The target is a probable thymidylate kinase from a Thermoprotei archaeon.

Target sequence: MSDVKGLLIALEGIDGAGNTTQARLLARWLRRLGLGVVLTKEPTKGAVGRLIRRRLRRKVRDPFLDTLLFAADRAEHVASVIDPALQRGLVVVTDRYVESSIAYQGAEGADMGWVEAVNSFAPRPDLTIVLDIHPSQALARKKGVREGFEDEDFLLRVREILKARACERGYVVVDASKEVTKVHVDVKRAAEGLVKSAFPSIKRR

Starting nanobody, numbered sequentially along its chain: QVQLQESGGGLVQAGGSLRLSCAASGSIDDWLEVTWYRQAPGKQREWVATMDDDGDTDYASSVEGRFTLSRDNAKNTVYLQMNSLKPEDTAVYYCNLLDGSSIYWGQGTQVTVSS

The predicted pose of the binder on its target:
Amino acid sequence: MSDVKGLLIALEGIDGAGNTTQARLLARWLRRLGLGVVLTKEPTKGAVGRLIRRRLRRKVRDPFLDTLLFAADRAEHVASVIDPALQRGLVVVTDRYVESSIAYQGAEGADMGWVEAVNSFAPRPDLTIVLDIHPSQALARKKGVREGFEDEDFLLRVREILKARACERGYVVVDASKEVTKVHVDVKRAAEGLVKSAFPSIKRR
Amino acid sequence: QVQLQESGGGLVQAGGSLRLSCAASGSIDDWLEVTWYRQAPGKQREWVATMDDDGDTDYASSVEGRFTLSRDNAKNTVYLQMNSLKPEDTAVYYCNLLDGSSIYWGQGTQVTVSS
């Protein structure tokens, strides 16, 4: 097996920021450079991830329990997907990761220091990209009926935590209010230097 | 326990065709992504093709138009149809499969394209 260590790239943002679309576009671009890429997401489709998704659909909220469930899902994700892929020298692009837990559970009222400590087992991304957009615009992008003012207030708190974390930790913030292709250009720009440094023999196309 | 086994490799003349199979043993629910890679001696591993859980496929420019990914969920098998083969396609071909909670790797199958 290869001893070359891979890269972990996390895309973070509020619901409707375009995380899934941008992660897919980034993974496609990286593959077209010739790289091996694993495109993954949290919550996973594993047993714990399915429990989380059921709770979200039923709007069952408990910031303490939510923190533990997301951490458990992440622990399985790291052990079964992320670490094995990194050890094989692949680029892992994850649609949501530790910063989502800190921001969402923090906005629910959890102690953010505790949320961070519970997730200390998780490998640090080589790059975190925060897709920043105002919740009113993010909600307008989502298909279906909006839940109204309460969803926007919560997402404002999540957004502010993500921005504060990005400032503190030096994460890249991308204006996600733009058109999808223009956002993708900014995401590629954020990743390009890191990827070329880590894989200097890749060809540009 | 899921294990992947590649098959279908071998020696073929340039311009010929091969179909690689990646068969999964065991139970796989809700897989997300299947990817083929290849590696020639002394070269870095190269991405070949990917199929996601929506059935969307994407291919490396070097193989686009010549290779086709497909799957048979009833047989837990993914196929890579390789047409118009060139000596440059000579490599060990590996598949991997990402399901909802794990990633699985095959051991590889050799493809050799003679001029």

All structures and binding effects here were computed rather than measured, and they could be mistaken.

Round 1 made three edits to the nanobody: E33Q in CDR1, and S102D and I103T in CDR3. My guess from the prediction is that together they weakened binding. In the starting design, E33 formed a salt bridge with the target's R31, while I103 rested against the target's V38 and V81, and S102 made only glancing contact. The variant could not be placed on the target reliably. Losing a charge pair and shrinking a hydrophobic side chain were both plausible costs, but their effects could not be separated. The starting design remained the baseline.

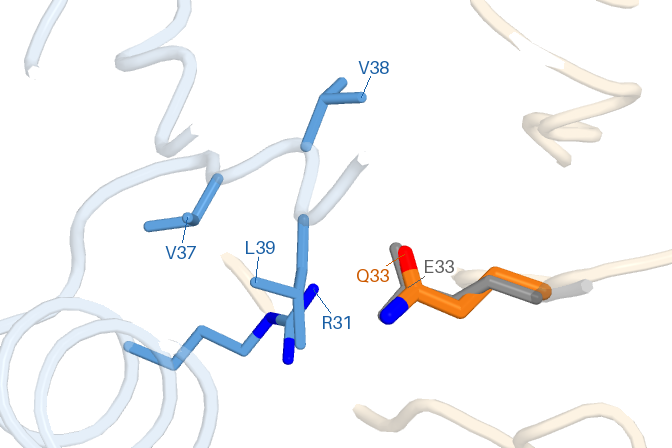
E33Q is overlaid on the earlier pose, with the old side chain in gray, the new one in orange, and target residues R31, V37, V38 and L39 in blue. Here and below, any dashes link polar atoms that lie close in one sampled model; the text follows the consensus of the predictions, so the two can differ.

Round 2 paired Y59L in CDR2 with G100V in CDR3. As a result, predicted affinity decreased. Y59 had only grazed the target's R32, whereas G100 had shared a backbone hydrogen bond with the target's K45. Glycine can adopt backbone shapes that a branched valine resists, so the loop may have been strained, though there was no dependable pose in which to check.

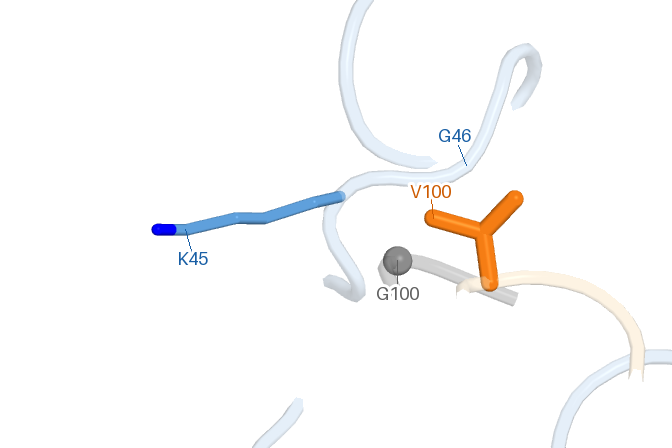
G100V is shown beside target residues K45 and G46.

Round 3 combined D52E and D58K in CDR2 with G100V. It would seem that these edits left predicted affinity lower. D52 had been at the fringe of the target's R24, but D58 had formed salt bridges with both R28 and R32 on a target helix. A lysine there would face two like charges, a likely penalty. Again no trustworthy pose emerged, and the other edits may have contributed.

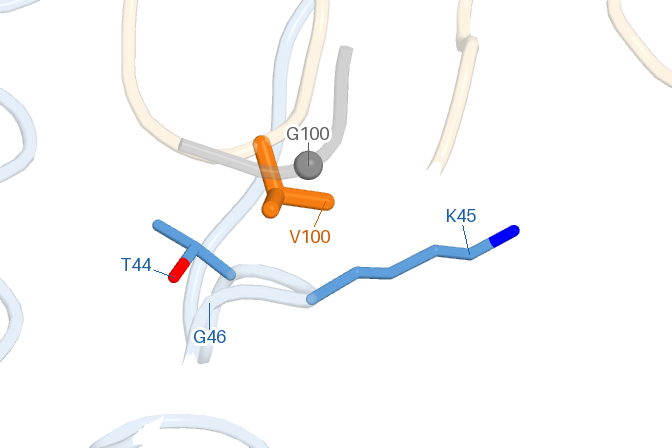
G100V is overlaid on the earlier pose near target residues T44, K45 and G46.

Round 4 tried L98E alone, in CDR3. My reading of the prediction is that it weakened binding. The leucine had lain against the target's V81, and with glutamate the complex had no convincing arrangement. Burying a charge beside a valine means giving up water without gaining an opposite charge, which probably made this a poor place for an acid.

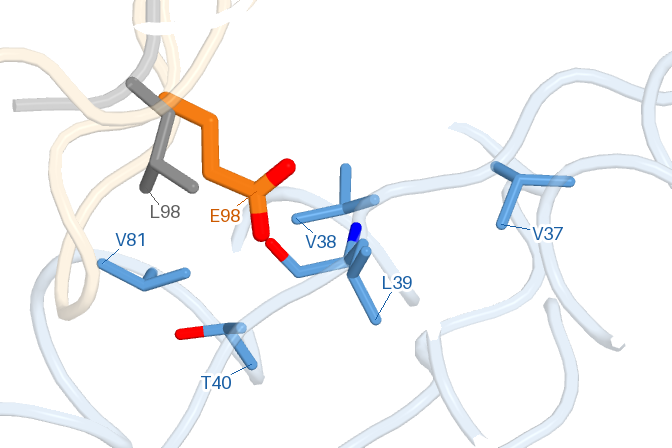
L98E is overlaid on the earlier pose with target residues V37 to T40 and V81.

Round 5 introduced T50W in CDR2. With this edit, computed affinity fell. The compact threonine had sat against the target's R31. Tryptophan may simply have been too large for that space, although the variant's position was too uncertain to show a clash.

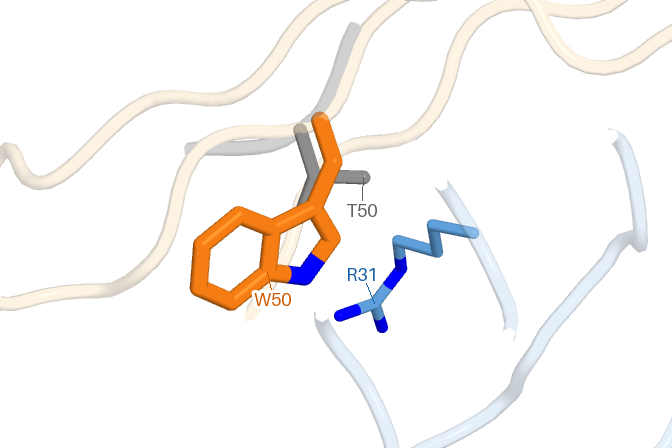
T50W is shown with the target's R31.

Round 6 made the CDR3 edit I103L. It appeared to leave predicted affinity higher. Leucine kept the backbone hydrogen bond to the target's S80 and the contact with its V38, while the rest of its packing shifted from the target's V81 to A85. The two side chains are the same size but branch at different points, so the gain probably came from a better fit to this hydrophobic patch. I103L joined the baseline.

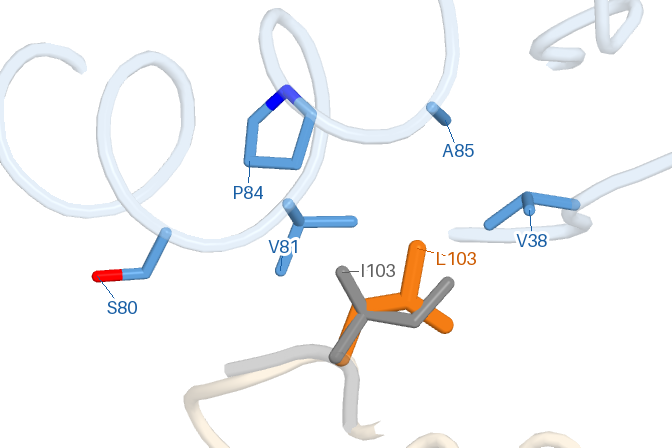
I103L is shown among target residues V38, S80, V81, P84 and A85.

Round 7 tested D53E in CDR2. My guess, going by the prediction, is that it strengthened binding greatly. The aspartate had no consistent partner, while the glutamate formed a salt bridge with the target's K45. The charge was unchanged, so one extra methylene group apparently supplied the reach needed to use it. D53E was carried forward alongside I103L.

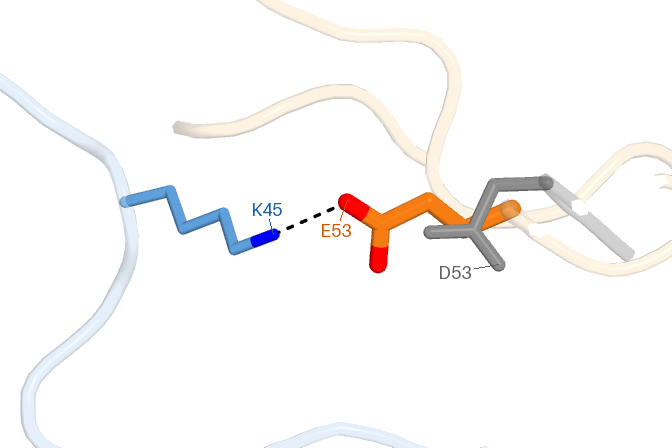
D53E is shown with the target's K45.

Round 8 brought G100N and S102R into CDR3. As a result, modelled affinity decreased. G100 had made backbone hydrogen bonds with the target's K45 and G46, whereas asparagine merely leaned on K45. Arginine at 102 stayed as peripheral as the serine had been. In the nanobody's framework, W47 gained a backbone hydrogen bond to the target's G34, and W105 traded the target's L90 for P84. The interface seemed to have shifted, but neither edit could be singled out as the cause.

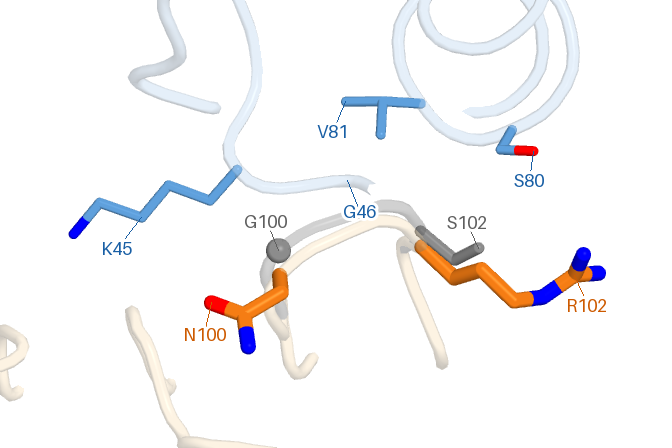
G100N and S102R are shown with target residues K45, G46, S80 and V81.

Round 9 combined D54G in CDR2 with L98G and G100T in CDR3. It would seem that they left predicted affinity far lower. D54 had only brushed the target's R24, but L98 had covered its V81, and G100 had bonded to the backbone of its K45 and G46. No reliable pose was found. Stripping out a hydrophobic side chain while changing where the loop could bend may have undone the fit of CDR3.

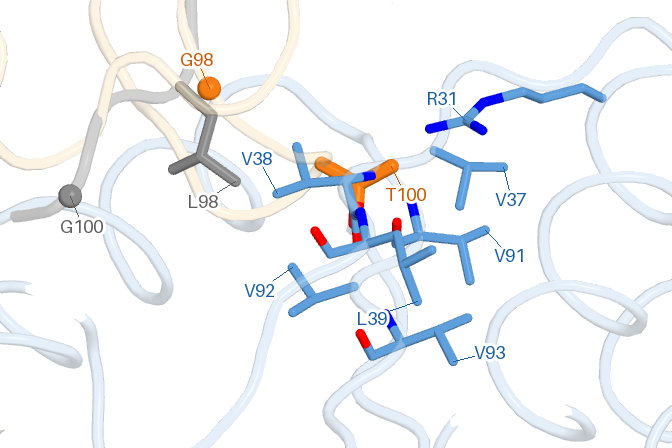
G100T and L98G are overlaid on the earlier pose with target residues R31, V37 to L39 and V91 to V93.

Round 10 made the single CDR3 edit S101A. I take the prediction to mean that it weakened binding. Serine and alanine both skimmed the target's G46, S80 and V81, so the contacts did not explain the cost of removing the hydroxyl.

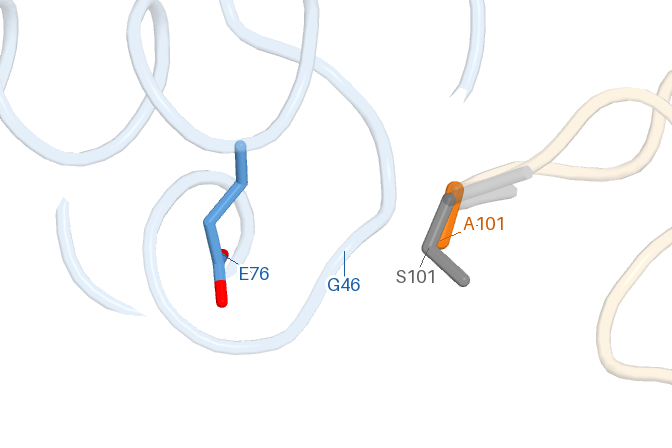
S101A is shown near target residues G46 and E76.

Round 11 tried D58E together with S101A. Following these edits, predicted affinity dropped. Glutamate at 58 retained the packing and salt bridge with the target's R28 but lost the bridge to its R32, while position 101 remained marginal. The shorter aspartate may have sat better between the two arginines. Since S101A had been unfavorable alone, however, the share due to D58E was uncertain.

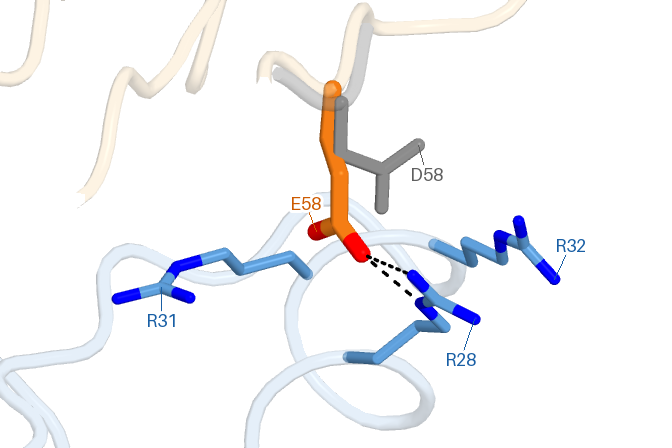
D58E is shown with target residues R28, R31 and R32.

Round 12 combined E53K, D58E and S102A. These appeared to leave computed affinity lower. Reversing the charge at 53 removed the salt bridge with the target's K45, and E58 again bridged to the target's R28 without R32. Alanine at 102 made the same faint contacts as serine. The lost charge pairs were the likeliest explanation, and the baseline still carried only I103L and D53E.

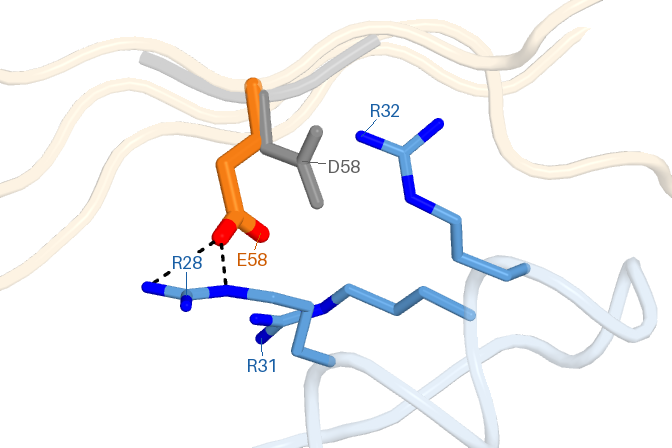
The D58E side chains are drawn beside the target's R28, R31 and R32.

Round 13 put L32D into CDR1, and S101A and S102G into CDR3. My guess from the modelling is that the set strengthened binding. L32 had lain against the target's K45, and aspartate kept that contact while adding a salt bridge. A101 now settled against the target's T44, G102 stayed at the edge, and G100 lost its backbone hydrogen bonds to the target's K45 and G46.

The new charge pair was an appealing explanation, but the added glycine may also have let CDR3 rearrange, and neither was tested alone. All three edits entered the baseline, including the alanine that had fared poorly by itself.

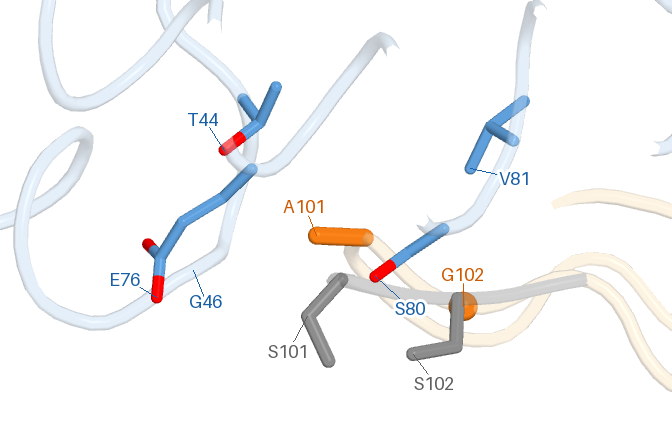
S101A and S102G are shown with target residues T44, G46, E76, S80 and V81.

Round 14 made two CDR1 edits, W31M and V34L. As a result, predicted affinity increased. Neither original residue had a lasting contact with the target. Afterward, M31 just reached the target's K45 and L34 still had no partner, but the nanobody's neighboring D30 gained a backbone hydrogen bond to K45. The pair may therefore have acted indirectly, by adjusting the shape of the loop. Both edits were kept.

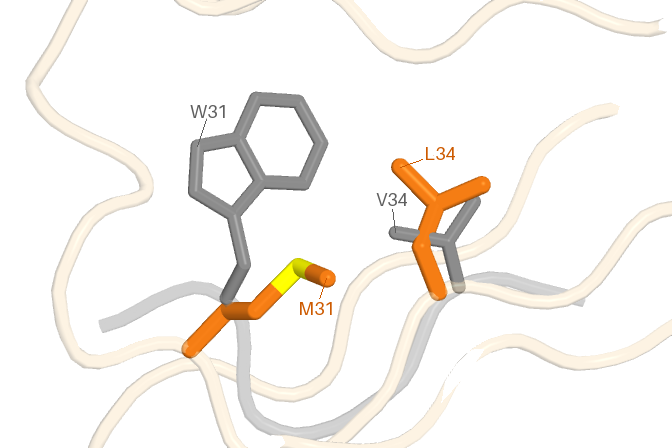
W31M and V34L are shown, with no target residue near enough to draw.

Round 15 tested T50A and D54M in CDR2. It would seem that they left modelled affinity lower. Alanine gave up most of the threonine's contact with the target's R31. In the baseline, D54 and E53 both now formed salt bridges with the target's R24, and the variant lost both. The nanobody's D52 picked up R24 instead, and Y59 gained a backbone hydrogen bond to the target's R32. Those gains apparently fell short of covering the lost packing, the lost charge, or both.

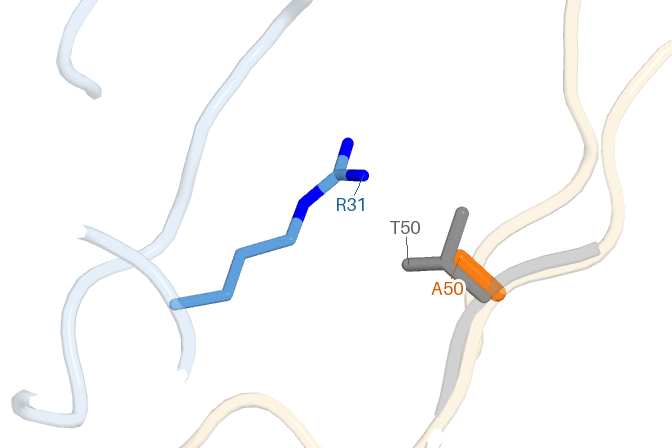
T50A is shown beside the target's R31.

Round 16 combined Y59F, G100E and G102L. My reading of the prediction is that they weakened binding sharply. All three positions made only light contact before and after, with E100 also approaching the target's R50. Elsewhere, W47 and A101 even gained packing against the target's R32 and T44, respectively. The contacts did not account for so large a drop, though replacing two glycines might have restricted CDR3.

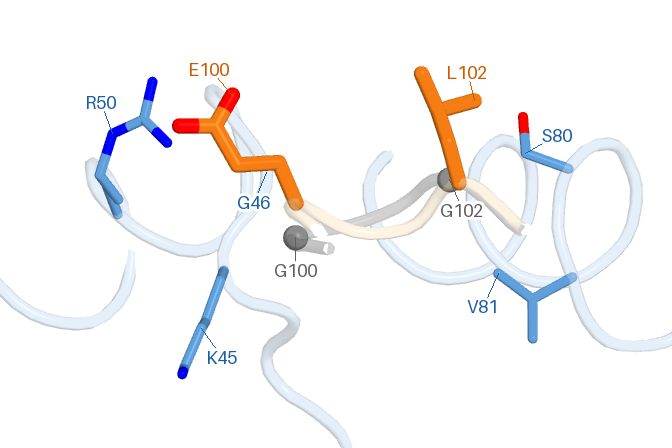
G100E and G102L are shown with target residues K45, G46, R50, S80 and V81.

Round 17 paired D58T with G102F. With these edits, expected affinity decreased. Threonine still rested on the target's R28 but could not form the salt bridges to R28 and R32. F102 gained contact with the target's S80, and E33 and G100 made hydrogen bonds to the target backbone at L39 and K45, respectively. Losing the acid at 58 plausibly outweighed these additions, although losing the glycine could also have mattered.

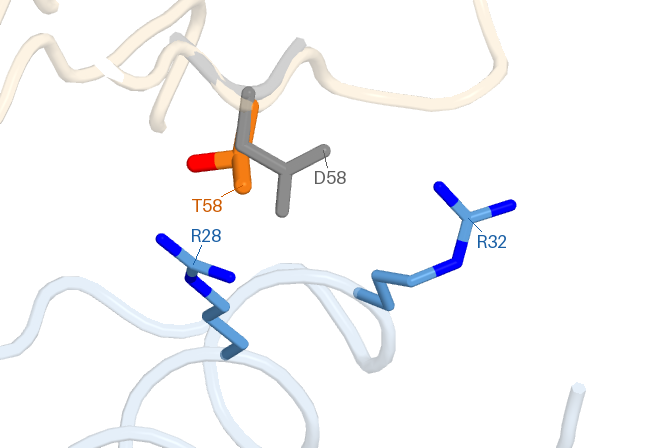
D58T is shown with target residues R28 and R32.

Round 18 tried D54E alone. It would seem that this left predicted affinity about where it was. The longer side chain only grazed the target's R24, where aspartate had formed a salt bridge, and E53 lost its bridge to R24 too. That suggested these particular pairings were dispensable, at least while the negative charges remained nearby. The baseline kept D54.

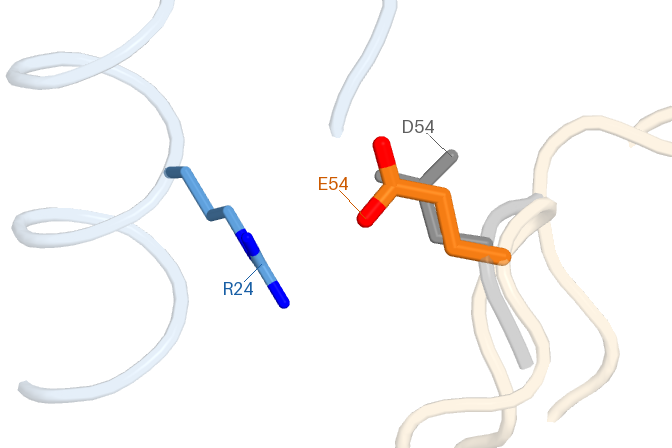
D54E is shown beside the target's R24.

The best design was the one from round 14, carrying W31M, L32D, V34L, D53E, S101A, S102G and I103L. It was predicted to bind far better than the starting nanobody, and its interface was modelled with confidence.

Final sequence: QVQLQESGGGLVQAGGSLRLSCAASGSIDDMDELTWYRQAPGKQREWVATMDEDGDTDYASSVEGRFTLSRDNAKNTVYLQMNSLKPEDTAVYYCNLLDGAGLYWGQGTQVTVSS

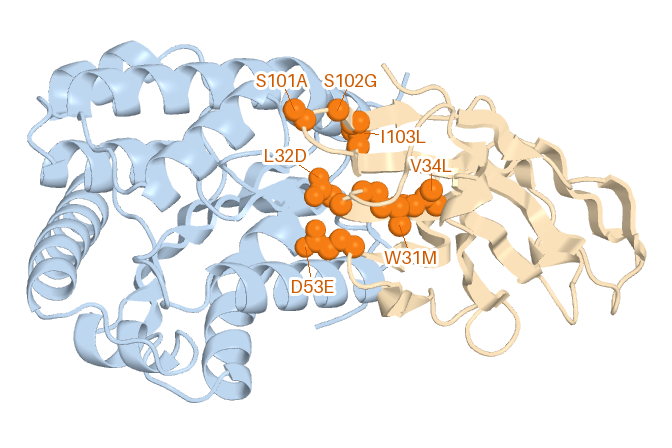
The final complex is shown with the target in pale blue, the nanobody in pale orange, and the side chains that differ from the start as orange spheres.

The predictions favored a binder that met this target's basic surface with acids of suitable length. The clearest case was glutamate at 53, which reached the target's K45 and, in the final design, its R24. The nanobody's D32 also paired with the target's K45, E33 with R31, D54 with R24, E64 with R32, and D58 with both R28 and R32. Longer was not always better: glutamate helped greatly at 53, made little difference at 54, and lost a salt bridge at 58.

They also favored leucines at 98 and 103 over the target patch formed by V38, T40, V81 and A85, and a compact threonine at 50 against the target's R31. The nanobody's framework completed the interface, with Y37 on the target's G36, W47 on its R31, W105 on its R88 and L90, and R45 hydrogen bonded to the backbone of its R88.

The changes most clearly disfavored were an acid at 98 and a bulky tryptophan at 50. Variants that put lysine at 53, replaced D58 or G100, or placed a large side chain at 102 were also predicted to bind less well, although those edits were only ever tried in combination with others.